# Reviewing a nanobody interface with a Neisseria PepSY domain protein

The nanobody covered a lysine-rich surface on a PepSY domain-containing protein from *Neisseria gonorrhoeae*, running from a loop across a helix to the neighboring strand.

Target sequence: KTIKKQKKTPRPTPKKAAWARVGGKITDIDLEHDDGRPHYDVEIVKNGQEYKVVVDARTGRVISSRRDD

Starting nanobody: EVQLVESGGGLVQAGDSLRLSCTASGRLSSDYLVAWFRQAPGKEREFVSVILWGDGTADYADSVRGRFSISADSAKNTVYLQMNSLKPEDTAVYYCAVADLDNLNDPEDPDAYDHWGQGTQVTVSS

Folding the sequences together gives this model.
Amino acid sequence: KTIKKQKKTPRPTPKKAAWARVGGKITDIDLEHDDGRPHYDVEIVKNGQEYKVVVDARTGRVISSRRDD
Amino acid sequence: EVQLVESGGGLVQAGDSLRLSCTASGRLSSDYLVAWFRQAPGKEREFVSVILWGDGTADYADSVRGRFSISADSAKNTVYLQMNSLKPEDTAVYYCAVADLDNLNDPEDPDAYDHWGQGTQVTVSS
Repeated sequence: KTIKKQKKTPRPTPKKAAWARVGGKITDIDLEHDDGRPHYDVEIVKNGQEYKVVVDARTGRVISSRRDD
Repeated sequence: EVQLVESGGGLVQAGDSLRLSCTASGRLSSDYLVAWFRQAPGKEREFVSVILWGDGTADYADSVRGRFSISADSAKNTVYLQMNSLKPEDTAVYYCAVADLDNLNDPEDPDAYDHWGQGTQVTVSS
């Protein structure tokens, strides 16, 4: 018997996770590997400001977000 | 296939409020963006507001920020646009549209949206 873990929603994609945090126009997505902790770097432009949102590739959760000046 | 029906448009005076509805006839994924665009005569469609269906995160064009509010009711499969402090410049046909967020980069680009309603007219007299 395969037990399917019932979740309210699937794990979010990098775009969904980043957009939910910041919104705006997604301009780049890169998958990075840091010492066994893969993550997506999602770049966003909103209101003329650049943001970088880091999303954990395994969980789909936002690790950090920052405005790039 | 998702079909969208807008309602709630009408003729109002400057300063009035109006609430538009966009009801979907199919299941909306939590990854879908639902957006409002508007088109005045002789102009191209203009982004108004967007909401992420499952999450409720929203964004607005600068021209309407602080006056308009977008919300979703998942039980009714409906997105609302509450329009307050209406101005004659808000006169337009208002359209709702949906797209899968995973398939677009710019939620303000009308070409990014897959399905459109037929529109509802809002006229604001001075």

Residues are numbered sequentially along each chain, not by an antibody scheme. At the start, CDR1 and CDR2 met the target's helix at Lys16, Trp19 and Ala20. CDR3 ran from the target's Thr13 past that helix to Gly24, Lys25 and Ile26. All structures and outcomes here were computed, and none was confirmed by experiment.

## 1. Asp59→Tyr

With Asp59→Tyr in CDR2, predicted affinity rose sharply. The aspartate had only grazed the target's Gly24 and Lys46, whereas tyrosine lay against Trp19, Gly23, Gly24 and Lys46. Glycines leave the backbone exposed, which probably suited a broad, flat ring. This variant became the running best.

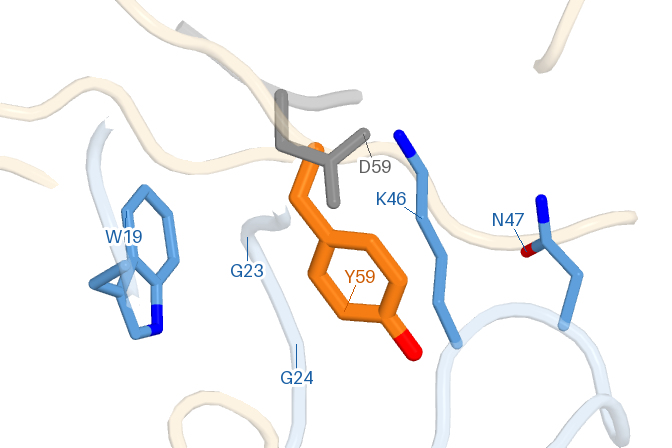
Asp59→Tyr with the old side chain gray, the new one orange, and target Trp19, Gly23, Gly24, Lys46 and Asn47 blue. These views use one predicted model apiece and draw its polar contacts as dashes; the text follows the consensus of the predictions, so the two can differ.

## 2. Asp106→Trp

Asp106→Trp in CDR3 was strongly disfavored by the calculation and was dropped. The aspartate had rested against the target's Lys25 and formed a salt bridge with it. The variant could not be placed reliably on the target, so lost charge pairing and excess bulk both remained possible causes.

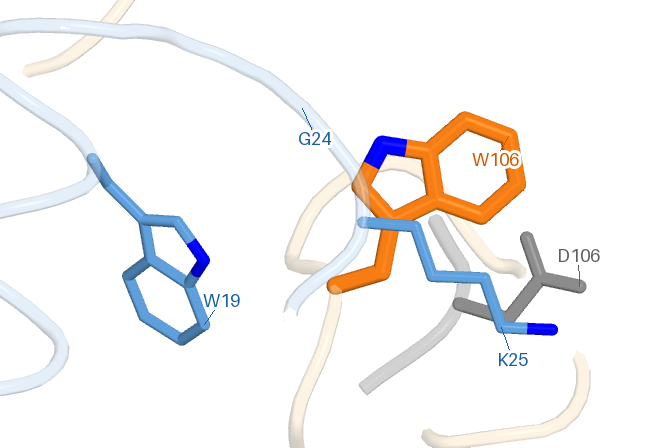
Asp106→Trp beside target Trp19, Gly24 and Lys25.

## 3. Asp31→Thr

Asp31→Thr in CDR1 left the modelled interaction about the same. A salt bridge to the target's Lys16 gave way to simple contact with that lysine, suggesting that this charge pair was dispensable. The running best kept its aspartate.

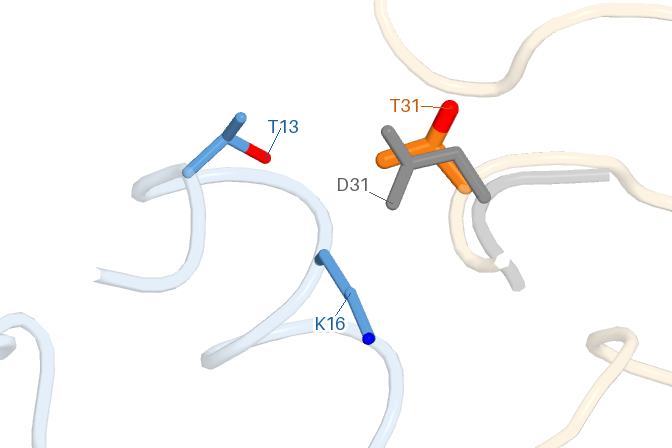
Asp31→Thr near target Thr13 and Lys16.

## 4. Ala58→Thr

The calculation favored Ala58→Thr in CDR2, and it joined the running best. Alanine had made no lasting contact with the target, and threonine merely brushed its Lys46. So faint a contact did not explain the gain, though a β-branched residue may have steadied the binder's strand next to Tyr59.

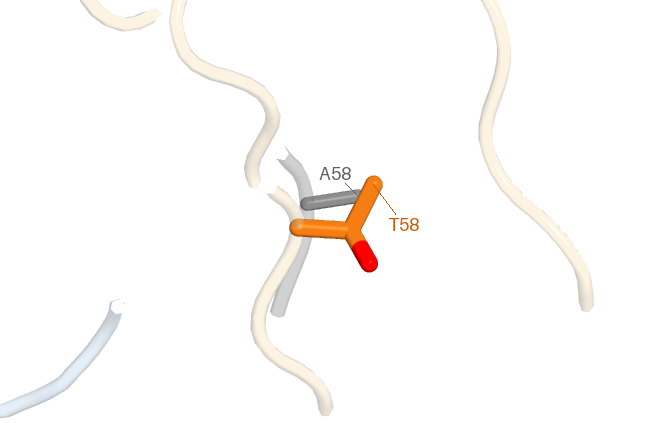
Ala58→Thr, with no target residue near enough to be drawn.

## 5. Asn105→Trp

Predicted affinity fell with Asn105→Trp in CDR3, which was not kept. Asparagine had hydrogen-bonded to the target's Lys15 and paired backbone to backbone with Ile26. Tryptophan preserved that pairing and spread over the target's Lys15, Ile26, Thr27 and Asp28, but lost the bond to Lys15. The wider contact apparently did not repay that loss.

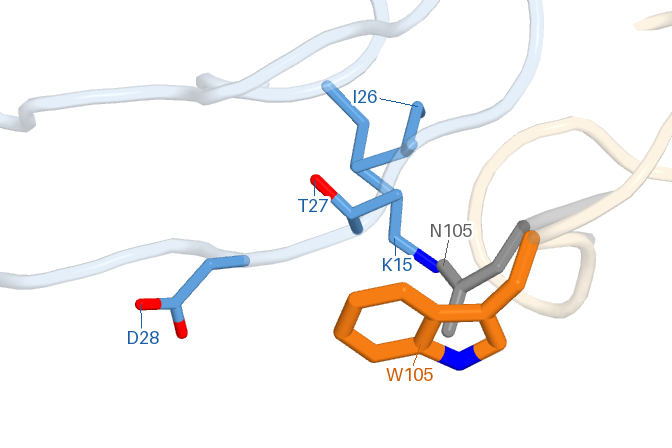
Asn105→Trp beside target Lys15, Ile26, Thr27 and Asp28.

## 6. Leu101→Tyr

Leu101→Tyr in CDR3 made the modelled interaction much weaker and was discarded. Leucine had nestled among Lys15, Lys16 and Trp19 of the target's helix. No dependable binding arrangement emerged with tyrosine, whose longer, rigid side chain may not have fitted there.

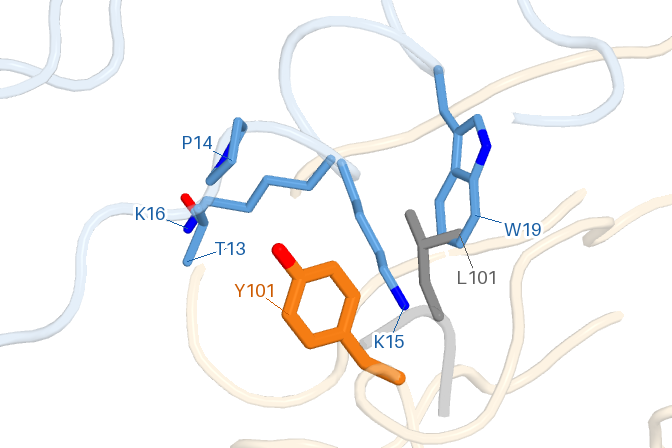
Leu101→Tyr near target Lys15, Lys16 and Trp19.

## 7. Asp55→Glu, Leu101→Ile, Leu104→Val and Asp111→Asn

Asp55→Glu in CDR2, with Leu101→Ile, Leu104→Val and Asp111→Asn in CDR3, raised predicted affinity. All four entered the running best.

Glu55 still touched the target's Ala20, and Val104 kept the backbone hydrogen bond to Lys15. Ile101 stayed against the target's Lys16 and Trp19 but left Lys15, while position 111 remained off the interface. The binder's framework Arg65 gained a hydrogen bond to the target's Asn47, and binder Asn105 lost its packing against Ile26. No single mutation could be credited.

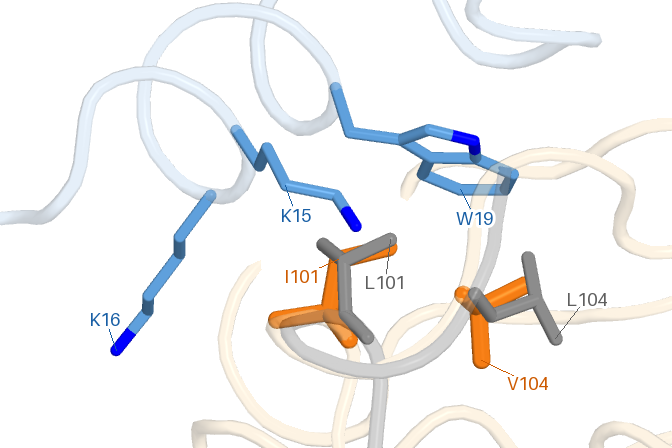
Leu101→Ile and Leu104→Val beside target Lys15, Lys16 and Trp19.

## 8. Asp31→Thr, Tyr59→Asp, Val104→Leu and Asn111→Asp

Combining Asp31→Thr, Tyr59→Asp, Val104→Leu and Asn111→Asp lowered predicted affinity steeply, so the running best stood. Asp59 only skimmed the target's Trp19, Gly24 and Lys46, and Thr31 again gave up the salt bridge to Lys16. The binder's Asp102 also lost its packing with the target's Thr13 and its backbone bond to Lys15. Given variants 1 and 3, removing the tyrosine was the likeliest cause, although it was not isolated here.

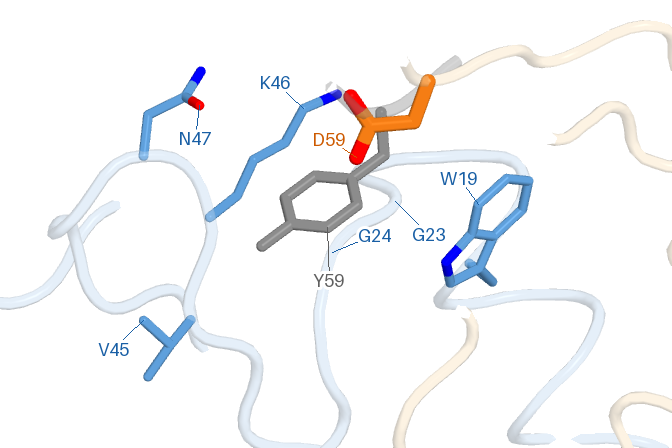
Tyr59→Asp near target Trp19, Gly23, Gly24 and Lys46.

## 9. Glu55→Gly, Tyr59→His, Asp106→Thr and Pro107→Val

The set Glu55→Gly, Tyr59→His, Asp106→Thr and Pro107→Val was heavily disfavored by the calculation and was set aside. The original residues had covered the target's Trp19, Ala20, Lys46 and the stretch from Gly23 to Lys25, with Pro107 against Gly24 and Lys25. The variant yielded no trustworthy complex. CDR2 and CDR3 were disturbed together, so their effects could not be separated.

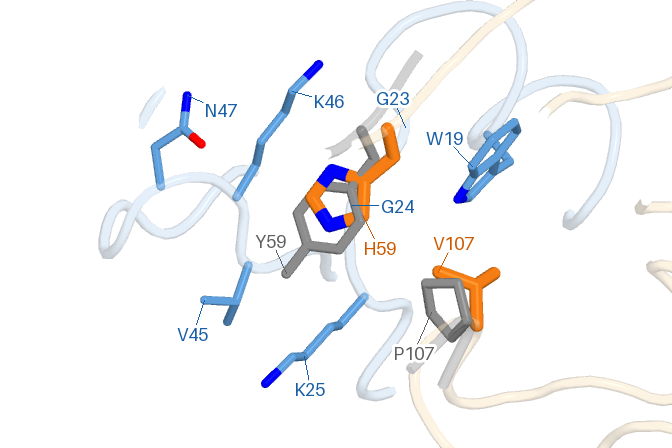
Tyr59→His and Pro107→Val near target Trp19, Gly23, Gly24, Lys25 and Lys46.

## 10. Asn105→Trp

On the updated running best, Asn105→Trp left predicted affinity essentially unchanged and was not adopted. Tryptophan again traded the hydrogen bond to the target's Lys15 for broad contact, now reaching Ile29, and kept the backbone pairing with Ile26. The difference from variant 5 suggested that the cost of this exchange depended on the surrounding residues.

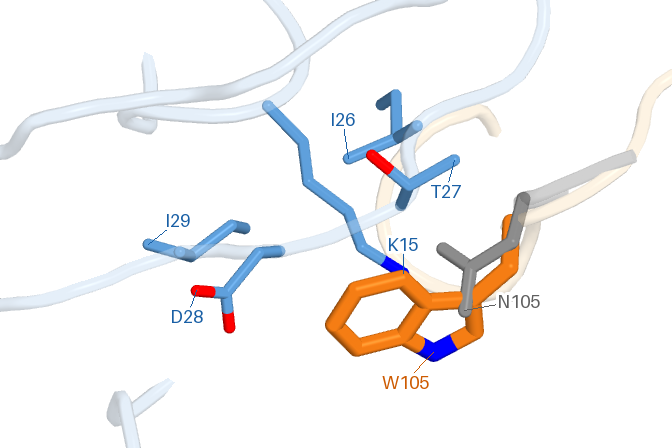
Asn105→Trp beside target Lys15 and the stretch from Ile26 to Ile29.

## 11. Val34→Ile, Tyr59→Asp, Asp100→Asn and Asn111→Asp

The modelled interaction became far weaker with Val34→Ile, Tyr59→Asp, Asp100→Asn and Asn111→Asp, and none was retained. Binder positions 34, 100 and 111 had no persistent target contact before or after. Asp59 lost the tyrosine's hold on the target's Trp19 and Gly23, lying only loosely by Gly24, Lys46 and Asn47. This pointed again to the missing ring, without excluding indirect effects from the other mutations.

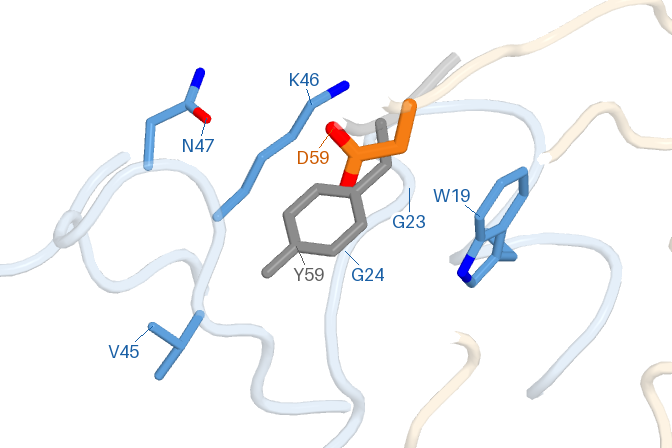
Tyr59→Asp near target Trp19, Gly23, Gly24, Lys46 and Asn47.

## 12. Tyr59→Arg

Tyr59→Arg was disfavored by the calculation, and tyrosine stayed. Arginine touched the target's Trp19 and hydrogen-bonded to its backbone, but left the glycines uncovered and brought positive charge near Lys46. The binder's Leu52 and Glu55 also lost contact with the target's Ala20, and Thr57 lost its hydrogen bond there. Repulsion and a poorer fit probably outweighed the new bond.

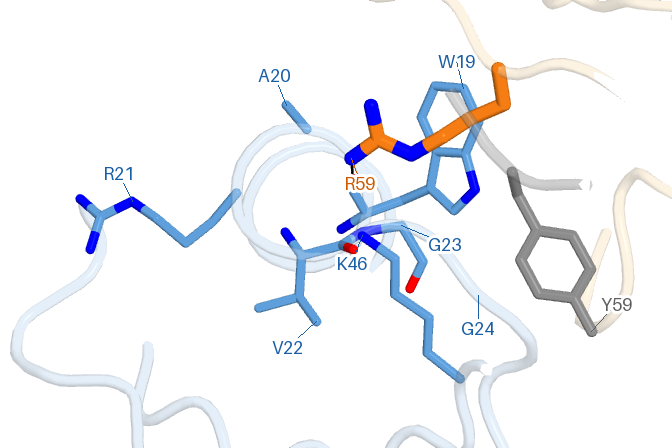
Tyr59→Arg near target Trp19, Ala20, Gly23, Gly24 and Lys46.

## 13. Leu52→Gln, Thr57→Ile, Tyr59→Leu and Asp102→Glu

Predicted affinity fell a long way under Leu52→Gln, Thr57→Ile, Tyr59→Leu and Asp102→Glu, leaving the running best in place. Gln52 kept the target's Trp19 but lost Ala20, and Ile57 lacked the hydroxyl to bond with Ala20's backbone. Leu59 reached only the target's Lys46, while Glu102 preserved the contacts with Thr13 and Lys15. The losses clustered in CDR2, suggesting that the penalty arose there, though no one mutation could be blamed.

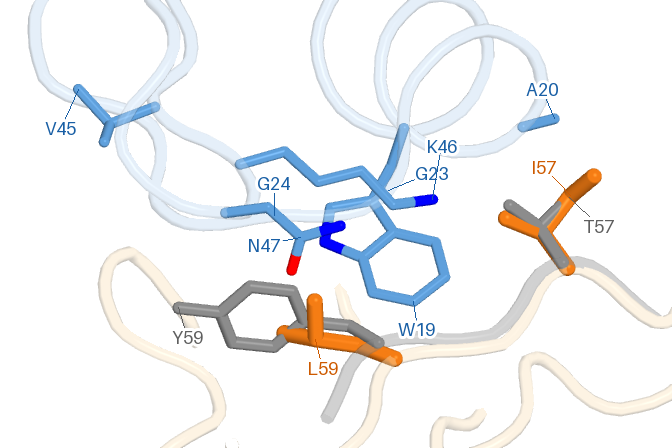
Tyr59→Leu and Thr57→Ile near target Trp19, Ala20, Gly23, Gly24 and Lys46.

## 14. Leu33→Phe

Leu33→Phe in CDR1 weakened the modelled interaction and was not carried forward. Both side chains lay against the target's Trp19, so the ring added no new partner. The hydrogen bond between binder Arg65 and target Asn47 disappeared, while binder Asn105 regained packing with Ile26. The extra bulk may have shifted how the nanobody sat.

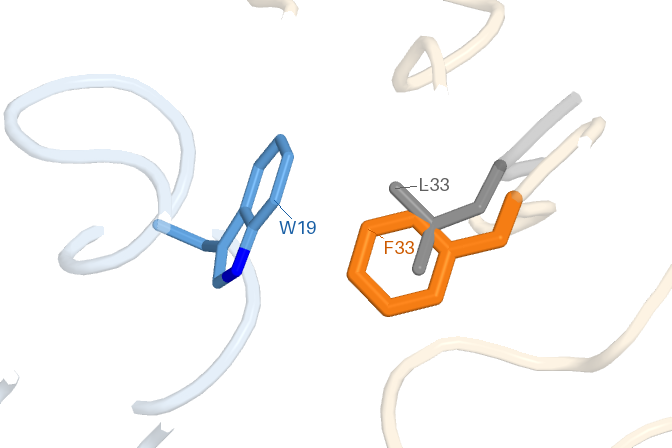
Leu33→Phe beside target Trp19.

## 15. Ile101→Pro

The calculation disfavored Ile101→Pro, so isoleucine remained. Proline kept contact with the target's Lys16 but not Trp19. The binder's Tyr59 also came off Trp19, and Ser30 lost its hydrogen bond to Lys16. New contacts, including a salt bridge from binder Asp100 to target Lys16, apparently could not make up for the poorer coverage of the tryptophan.

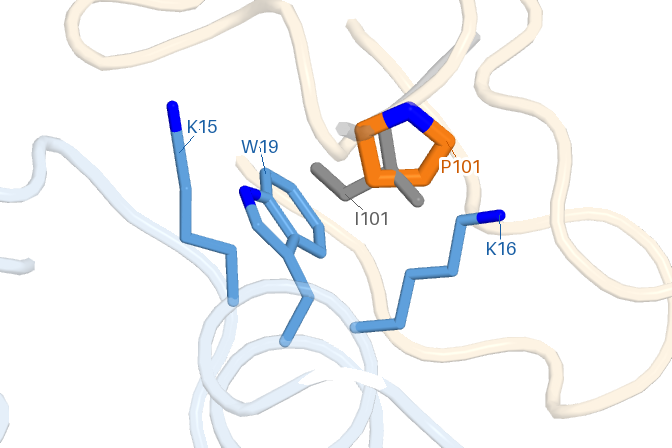
Ile101→Pro beside target Lys15, Lys16 and Trp19.

## 16. Glu55→Tyr

Glu55→Tyr made no real difference to predicted affinity, and the running best kept glutamate. Tyrosine maintained the contact with the target's Ala20 and extended to Lys16. Since an acid and an aromatic ring fared alike, this CDR2 position seemed fairly permissive.

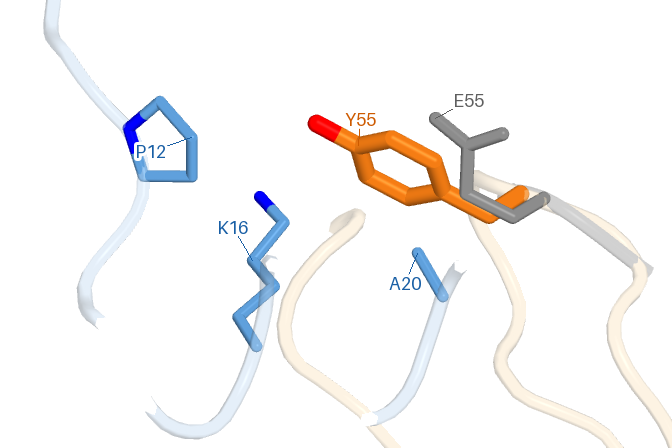
Glu55→Tyr near target Pro12, Lys16 and Ala20.

## 17. Leu33→Arg

With Leu33→Arg, the modelled interaction weakened drastically, and the mutation was dropped. Leucine had offered a compact, nonpolar surface to the target's Trp19, whereas the arginine variant had no reliably predicted placement. As with phenylalanine, size may have mattered, perhaps compounded by positive charge facing a lysine-rich helix.

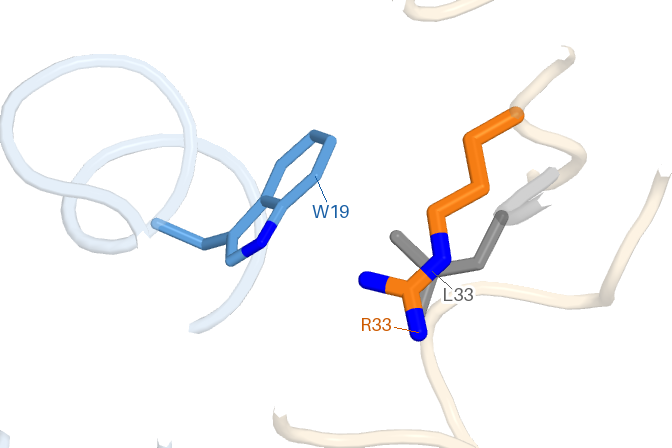
Leu33→Arg beside target Trp19.

## 18. Thr57→Glu

Predicted affinity held about level with Thr57→Glu in CDR2, which was not taken up. Glutamate kept the contacts with the target's Trp19 and Ala20, added Val22 and Gly23, and formed a salt bridge with Lys46. Its backbone hydrogen-bond partner on the target became Gly23 instead of Ala20. The cost of stripping water from the charged group may have offset these additions.

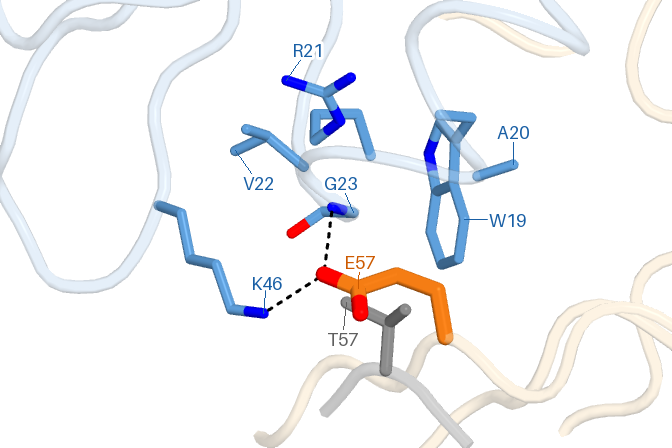
Thr57→Glu near target Trp19, Ala20, Val22, Gly23 and Lys46.

## The resulting design and what the target wants

The best design overall was variant 7, carrying Asp55→Glu, Ala58→Thr, Asp59→Tyr, Leu101→Ile, Leu104→Val and Asp111→Asn. Its interface was modelled with confidence, and its predicted affinity was far above that of the starting nanobody.

Final nanobody: EVQLVESGGGLVQAGDSLRLSCTASGRLSSDYLVAWFRQAPGKEREFVSVILWGEGTTYYADSVRGRFSISADSAKNTVYLQMNSLKPEDTAVYYCAVADIDNVNDPEDPNAYDHWGQGTQVTVSS

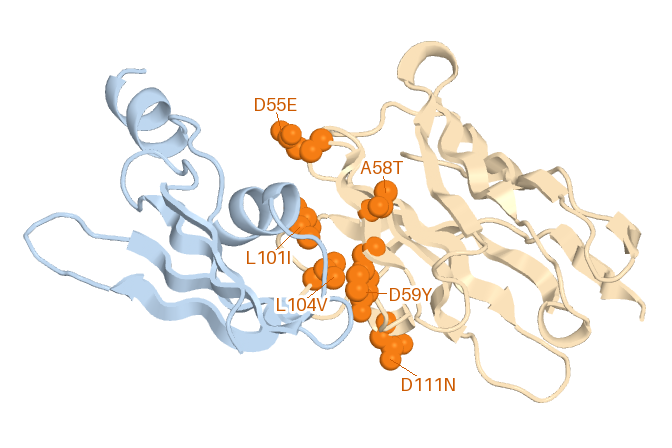
The whole final complex, with the target pale blue, the binder pale orange and side chains that differ from the start as orange spheres.

The predictions favored a close nonpolar fit around the target's Trp19, supplied by binder Leu33, Val50, Leu52 and Ile101. Medium-sized aliphatic side chains suited positions 33 and 101. The clearest preference was for tyrosine at binder position 59, spanning the target's Trp19, Gly23, Gly24 and Lys46, and threonine was favored over alanine next door at 58.

Along CDR3, the favored design kept hydrogen bonds from Asp102, Val104 and Asn105 to the target's Thr13, Lys15 and Ile26, with Asp106 and Pro107 against Lys25. Several of these bonds used backbone atoms, so loop shape probably mattered alongside side-chain chemistry. Binder positions 31, 55 and 57 each tolerated a substitution without predicted gain.

The calculations argued against phenylalanine or arginine at binder position 33, tyrosine or proline at 101, tryptophan at 106, and aspartate or arginine at 59. Extra contact area or an added salt bridge did not by itself raise predicted affinity, so the predictions favor preserving the fit around the target's Trp19 and nearby glycines first.